# A minibinder against a Porticoccus adenine methyltransferase

The surface that this binder covered on the adenine methyltransferase from Porticoccus sp. ran from a helix bearing acidic side chains, across a pair of loop leucines, to a proline flanked by arginine and tyrosine. The 83-residue binder laid its single helix over this patch, with its strands alongside. All structures and binding effects described here came from computation, and none was measured.

Target sequence: MSRTDWETPQDFFDELDKEFHFRLDVCANDDNAKCNNYITEKLNGLTREWTDRFDLLNSCWMNPPYDRSIGLWMKKAYEESQKGNTVVCLIQGRSTDTKWWHNYVMKSSEIRFIKNRLHFGMDGKFSRANISSVVVIFRPYCKGYPTLSSIDTKGKELRERR

Starting binder: MEIRFSSYDGKYEYELEIDRERGEVIAYLRRDGELLARIKVRNDEGGELDVEEELLVPEDREIRHEARYAKDVAIRAFHRFLR

In silico complex, binder last:
């Protein structure tokens, strides 16, 4: 169950969309796409250009398959950011010891840790995730180490008490 | 060269000034005509990207996010038109 079948909760997506103004869902199907423009599994986003090089506003949403290909998707997301894209990725909050985590995630701009578990949809039913989730944000031409923060399952920043 | 656009809900307005002679991009973020932020992007003396961000009003979460968006757009415009 690591296909592009799973649907991100709409309210979570909508909160990030207010911030990033997403134009392209790079890993979707006709039933779960979050953007009017999207790349299906058959078209394979790993092999496509995610940017219109004349579109200054392009921001991409990525909820990739959670399987052995994940490193290829994180590599692609990083590479697209180096072409000027913003790429916002929703991935599991594990595998921090892998080469792809250190080669690509640790070159991102931000990692937002989601407190509690998201409920992902399939066939109109939403189920609580067994694994934690994080948002990894690659900003245009990002370099250096990511900043870290926390958000809730609605995508809102968690307030810090002083 | 000037490029202008709005957020999808029309609440925020973005203006980019791209100056090839000075080698810089200036982005302006407005709401109802009020200037909220200004972002300048240029190369420094070492050829590295220099980004100056000025918030002209008290920051709230929404304004912070829109200013970050404007910054990303300005950086992309710099690379597109001035590199």
């Amino acid at each position: 169950m690591s296909r592009t079948d799973w649907e991100t909760p709409q309210d979570f997506f909508d909160e990030l969309d207010k911030e990033f103004h997403f134009r392209l869902d790079v890993c979707a199907n006709d039933d779960n796409a979050k953007c009017n423009n999207y790349i299906t599994e058959k078209l394979n986003g790993l092999t496509r250009e995610w940017t219109d090089r004349f579109d200054l506003l392009n921001s991409c949403w990525m909820n990739p398959p959670y399987d052995r290909s994940i490193g290829l998707w994180m590599k692609k997301a990083y590479e697209e950011s180096q072409k000027g894209n913003t790429v916002v990725c929703l991935i599991q909050g594990r595998s921090t010891d892998t080469k792809w985590w250190h080669n690509y995630v640790m070159k991102s701009s931000e990692i937002r840790f989601i407190k509690n578990r998201l409920h992902f949809g399939m066939d109109g039913k939403f189920s609580r995730a067994n694994i934690s989730s994080v948002v990894v944000i690659f900003r245009p031409y990002c370099k250096g180490y990511p900043t870290l923060s926390s958000i809730d399952t609605k995508g809102k920043e968690l307030r810090e008490r002083r | 060269m000037e490029i202008r656009f709005s957020s999808y809900d029309g609440k925020y307005e973005y203006e980019l000034e791209i100056d090839r002679e000075r080698g810089e991009v200036i982005a302006y973020l407005r709401r109802d005509g009020e200037l909220l932020a200004r972002i300048k992007v240029r190369n420094d003396e070492g050829g590295e990207l220099d980004v100056e961000e000025e918030l002209l009003v008290p920051e709230d979460r929404e304004i912070r996010h829109e200013a970050r968006y404007a910054k990303d757009v300005a950086i992309r415009a710099f690379h597109r038109f001035l590199r």

Each variant was made from the working design, the best one up to that point, and compared with it.

## The first strand and the target's acidic helix

The first variant changed Ser7 to Tyr in the binder's first strand, where the serine had no consistent contact with the target. The model predicted impaired binding, and the swap was set aside. The tyrosine reached target Leu57, and binder Phe5 gained contact with target Leu56. Covering leucines with aromatic rings would ordinarily help, so these contacts did not explain the loss.

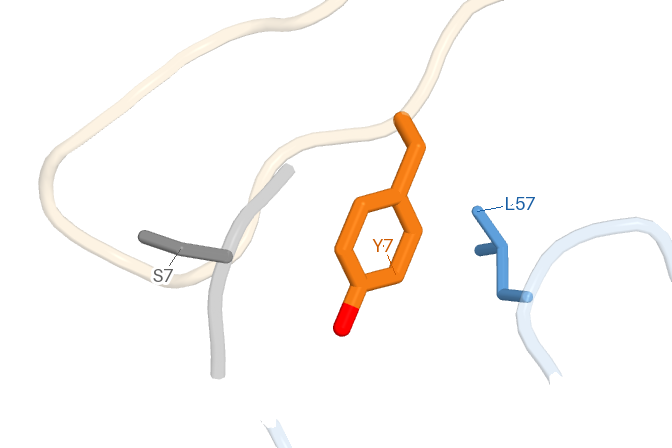
Ser7 to Tyr beside target Leu57, with the old binder laid onto the new pose, the old side chain gray, the new one orange and target residues blue. These views use one predicted model apiece and draw its polar contacts as dashes; a bond that most other predictions lack is treated as absent in the text.

The next variant combined Ser7 to Tyr with His65 to Tyr, in the binder helix, where the histidine had rested against target Glu19. In predicted binding this was an improvement, and both swaps entered the working design. Tyr7 again met target Leu57, while Tyr65 lay across target Glu15, Lys18 and Glu19 and hydrogen-bonded to Glu15. Binder Arg68 also gained a salt bridge to Glu19. Since Tyr7 alone had hurt, the gain probably came from Tyr65, whose ring could cover the nonpolar stems of charged side chains while its hydroxyl reached a carboxylate.

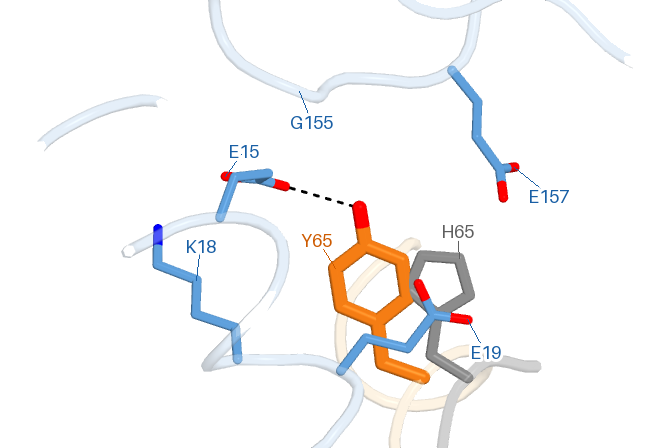
His65 to Tyr, with target Glu15, Lys18, Glu19, Gly155 and Glu157.

## The helix opposite target Pro140

Two binder helix positions then changed together, Asp72 to Glu and Arg76 to Asn. Asp72 had formed a salt bridge with target Arg139 and touched Pro140. Arg76 had lain against target Leu56, Gly84 and Pro140, hydrogen-bonding to Thr86 and the backbone of Leu56, Asn58 and Gly84. Modelled with the target, this variant was seemingly a far weaker binder and was dropped. It could not be placed reliably. A longer acid may have misaligned the salt bridge, or asparagine may have suited its partly nonpolar surroundings poorly, but the effects could not be separated.

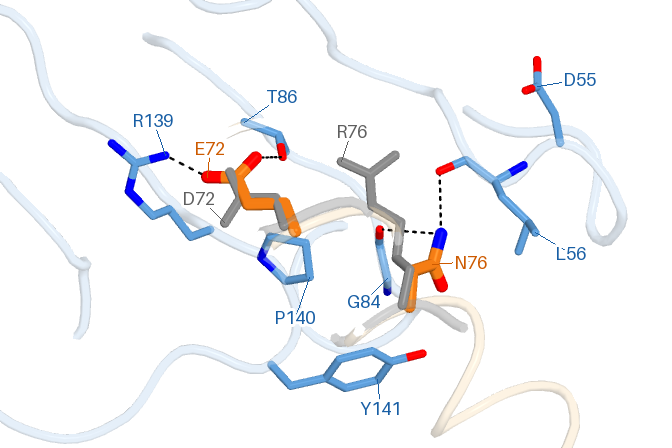
Asp72 to Glu and Arg76 to Asn, with target residues including Leu56, Gly84, Thr86, Arg139 and Pro140.

Binder Arg76 to Val came next, on its own, replacing that same extensively hydrogen-bonded arginine. The prediction was improved binding, and Val76 was carried forward. Valine kept the contacts with target Leu56, Gly84 and Pro140 without any of the hydrogen bonds. Elsewhere, binder Glu53 and Glu59 gained salt bridges to target Arg162, and Tyr7 left target Leu57. A compact hydrophobic group plausibly filled this site without the cost of stripping water from a charged one.

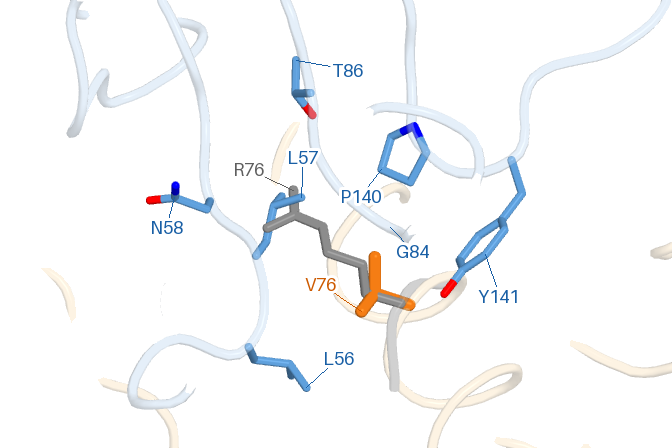
Arg76 to Val, with target residues including Leu56, Gly84, Thr86 and Pro140.

## Helix positions 65 and 75, and the second strand

Binder Tyr65 to Arg replaced the ring that spanned target Glu15, Lys18 and Glu19 and hydrogen-bonded to Glu15. For computed binding this was a step backward, so tyrosine stayed. Arginine touched only Glu19 and formed no salt bridge there, despite the nearby acids. The binder's bridges to target Arg162 also disappeared. A complementary charge was apparently a poor substitute for a broad ring.

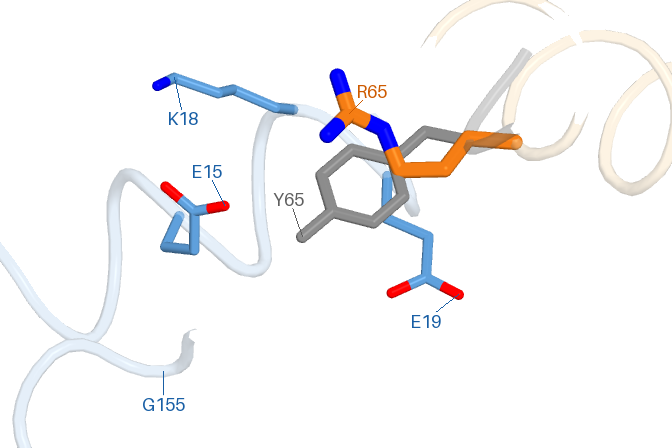
Tyr65 to Arg, with target Glu15, Lys18, Glu19 and Gly155.

Ile75 to Val shortened a binder helix residue that only grazed target Pro140 and Tyr141. The modelled variant seemed to bind about as well as the working design, which kept isoleucine. Valine brushed the same residues, while binder Arg64 traded its salt bridge with target Glu157 for a hydrogen bond to the backbone of Arg161. At the rim of the interface, one methyl group probably mattered little.

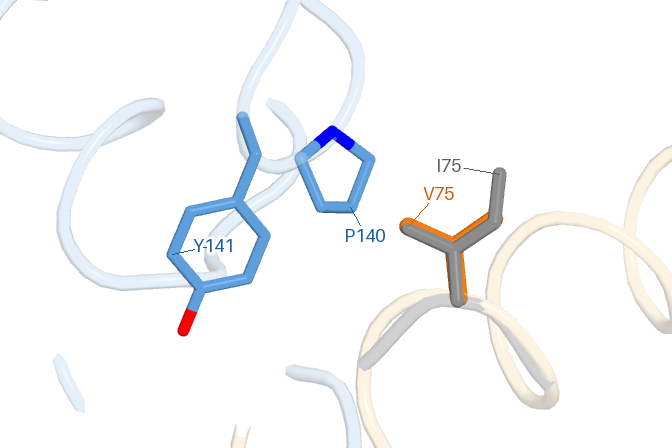
Ile75 to Val, with target Pro140 and Tyr141.

Tyr65 to His restored the binder's original residue in place of the tyrosine lying over target Glu15, Lys18 and Glu19. The model returned impaired binding, and the reversion was discarded. Histidine touched Glu19 and hydrogen-bonded to target Glu157, but lost Glu15 and Lys18. This isolated the contribution of Tyr65 and, together with the arginine result, suggested that its wider coverage and bond to Glu15 were what counted.

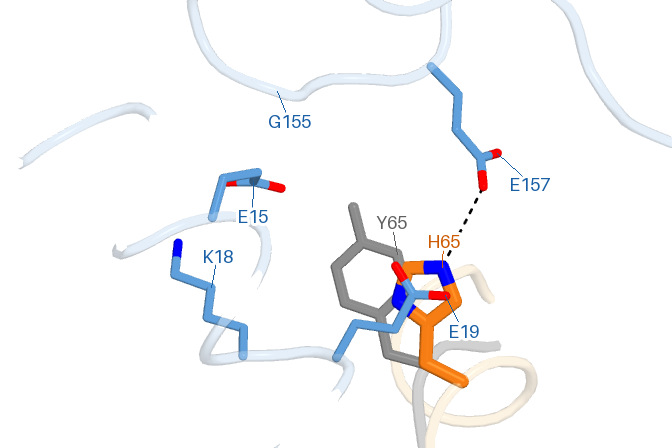
Tyr65 to His, with target Glu15, Lys18, Glu19, Gly155 and Glu157.

The following variant paired Leu16 to Gly, in the binder's second strand, with Ile75 to Met. Leu16 had just brushed target Leu56, and Ile75 had been similarly marginal at Pro140 and Tyr141. Predicted binding fell below that of the working design, and neither swap was kept. Glycine made no lasting contact, and methionine remained peripheral. Glycine often destabilizes a strand and might have loosened the binder's fold, although methionine could have shared the blame.

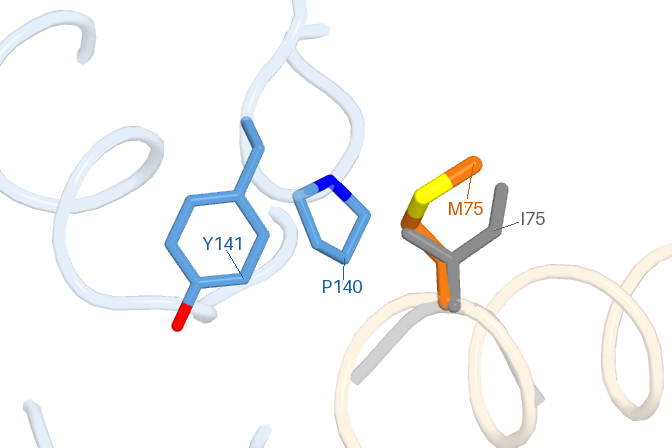
Ile75 to Met, with target Pro140 and Tyr141.

## The helix's polar contacts and the preceding loop

Near the end of the binder helix, Arg80 to Val replaced a side chain that lay against target Leu56 and hydrogen-bonded to its backbone. In the model this variant appeared a much weaker binder, and it was rejected. No dependable arrangement of the complex emerged. Valine had neither arginine's reach nor a side-chain hydrogen bond donor, so it presumably could not hold that target loop.

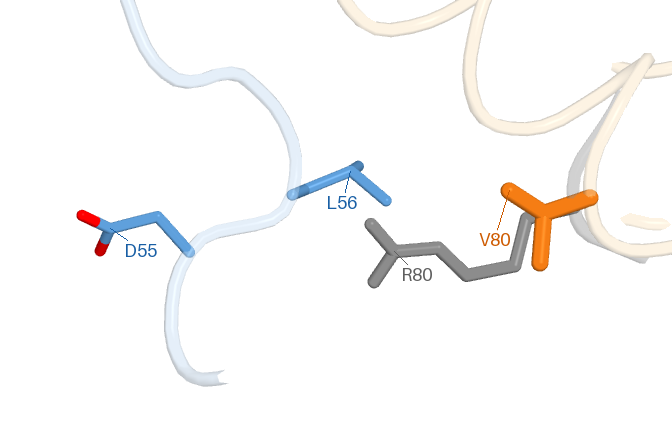
Arg80 to Val, with target Asp55 and Leu56, the variant laid onto the earlier design's pose.

Binder Asp72 to Ile removed the acid that paired with target Arg139 and sat against Pro140. The computed result was severely impaired binding, so aspartate was retained. Again the binder's position was uncertain. Isoleucine likely left Arg139 covered without its charge partner. The earlier variant containing Glu72 raised the possibility that length mattered too, though its second swap left that unproven.

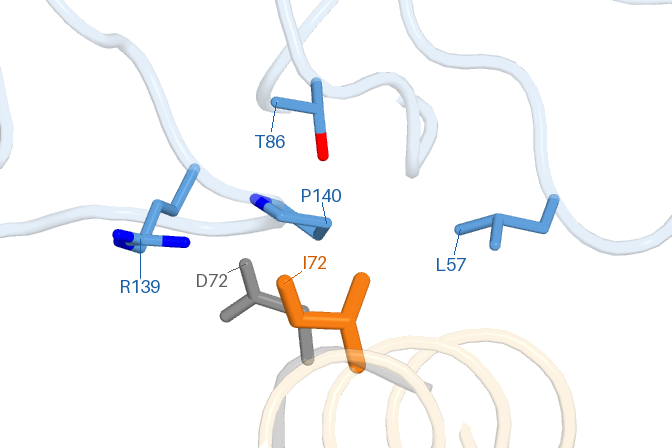
Asp72 to Ile, with target Leu57, Thr86, Arg139 and Pro140.

Glu59 to Asp shortened a binder loop residue that had contacted target Arg162 and formed a salt bridge with it. This was predicted to be neither a gain nor a loss, and glutamate stayed. Aspartate hardly reached Arg162, and binder Arg64 lost its bridge to target Glu157. Such pairings with the target's tail were probably worth little, as is common where water competes for the charges.

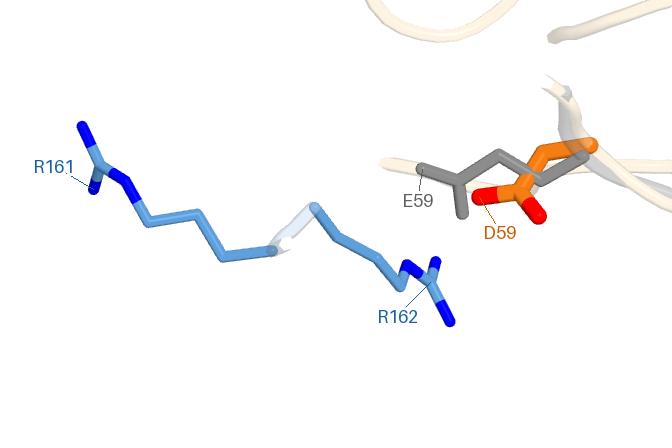
Glu59 to Asp, with target Arg161 and Arg162.

Binder Arg80 to Tyr put an aromatic ring where arginine had engaged the side chain and backbone of target Leu56. The modelled variant was seemingly far weaker and was not adopted. Tyrosine found no persistent contact, and the binder's salt bridges to target Glu157 and Arg162 were lost. Although its hydroxyl could donate a hydrogen bond, the rigid ring apparently could not deliver it to the same spot.

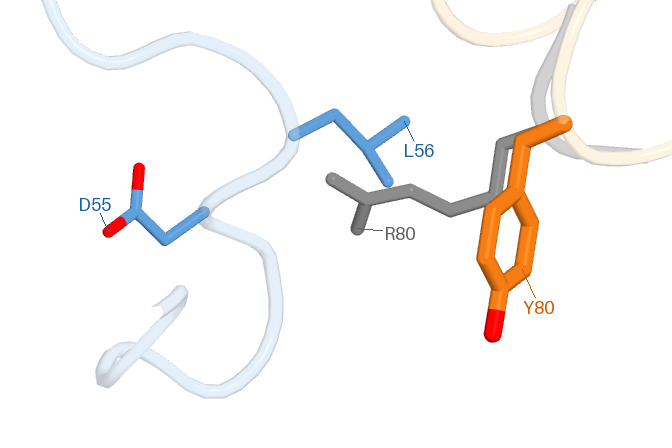
Arg80 to Tyr, with target Asp55 and Leu56.

Binder Arg80 to Leu offered an aliphatic side chain in place of the same arginine contacts with target Leu56. The model predicted greatly impaired binding, and Arg80 remained. The complex had no well-defined geometry. Taken with valine and tyrosine, this implied that nonpolar surface was insufficient here, and that the site needed a long, flexible donor able to reach the target backbone.

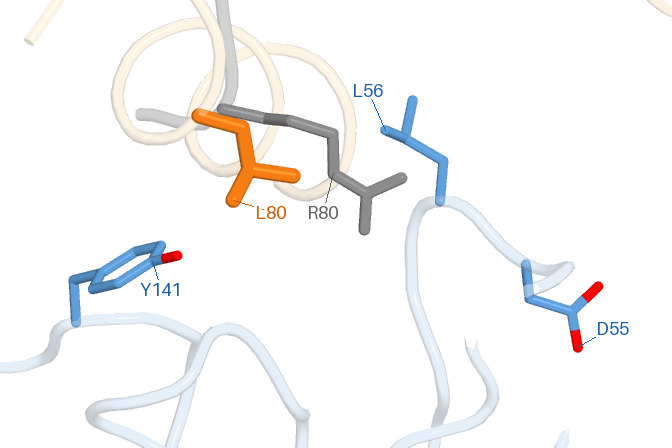
Arg80 to Leu, with target Asp55, Leu56 and Tyr141, the variant laid onto the earlier design's pose.

## The fifth strand and the helix face

Leu49 to Val altered a residue in the binder's fifth strand that had no regular contact with the target. In predicted binding it was an advance, and Val49 joined the working design. Valine stayed clear of the target too, but binder Val73 gained contact with target Leu56, while the bridges to target Arg162 disappeared. Valine is well suited to strands and may have subtly changed how the helix was supported, though the contacts offered no direct explanation.

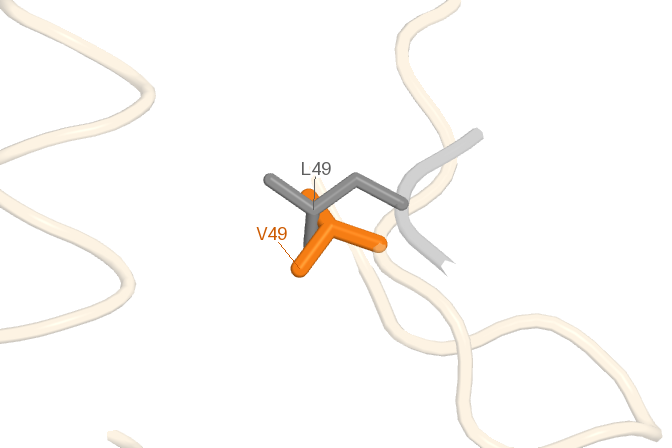
Leu49 to Val, with no target residue close enough to be drawn.

Arg61 to Asp and Val73 to Phe were then combined in the binder helix. Arg61 had formed a salt bridge with target Glu15 while sitting near the like charges of Lys18 and Lys156, and Val73 had nestled against target Leu56 and Leu57. This variant was modelled as a much weaker binder and was discarded, with no trustworthy placement on the target. Aspartate may have repelled Glu15, or phenylalanine may have crowded the leucines; neither swap was tested alone.

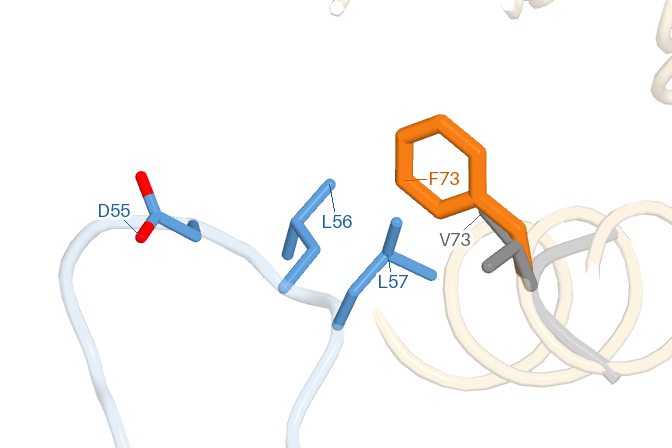
Val73 to Phe, with target Asp55, Leu56 and Leu57.

## What this surface wants from a binder

The best design overall carried Ser7 to Tyr, Leu49 to Val, His65 to Tyr and Arg76 to Val. It was predicted to bind far better than the starting binder, with a confidently modelled interface. Tyr7 ended up against target His21, but was never shown to help by itself.

Final binder: MEIRFSYYDGKYEYELEIDRERGEVIAYLRRDGELLARIKVRNDEGGEVDVEEELLVPEDREIRYEARYAKDVAIVAFHRFLR

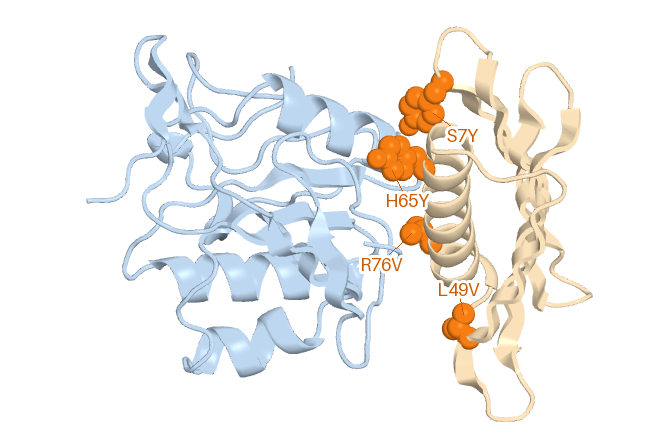
The final complex, with the target pale blue, the binder pale orange and side chains that differ from the start as orange spheres.

The predictions favored an interface carried by binder helix positions 65, 72, 76 and 80. They preferred tyrosine at 65 to cover target Glu15, Lys18 and Glu19, and aspartate at 72 to pair with target Arg139. Position 76 did best with a compact hydrophobic valine among target Leu56, Gly84 and Pro140, whereas position 80 called for arginine bonded to the backbone of Leu56. Away from the contact surface, valine was favored over leucine at 49. Shortening binder Ile75 or Glu59 made little predicted difference, and salt bridges to target Arg162 seemed dispensable.

The predictions argued against histidine or arginine at 65, isoleucine at 72, and valine, leucine or tyrosine at 80. Glu72 with Asn76, Gly16 with Met75, and Asp61 with Phe73 were disfavored as pairs, with the individual causes unresolved.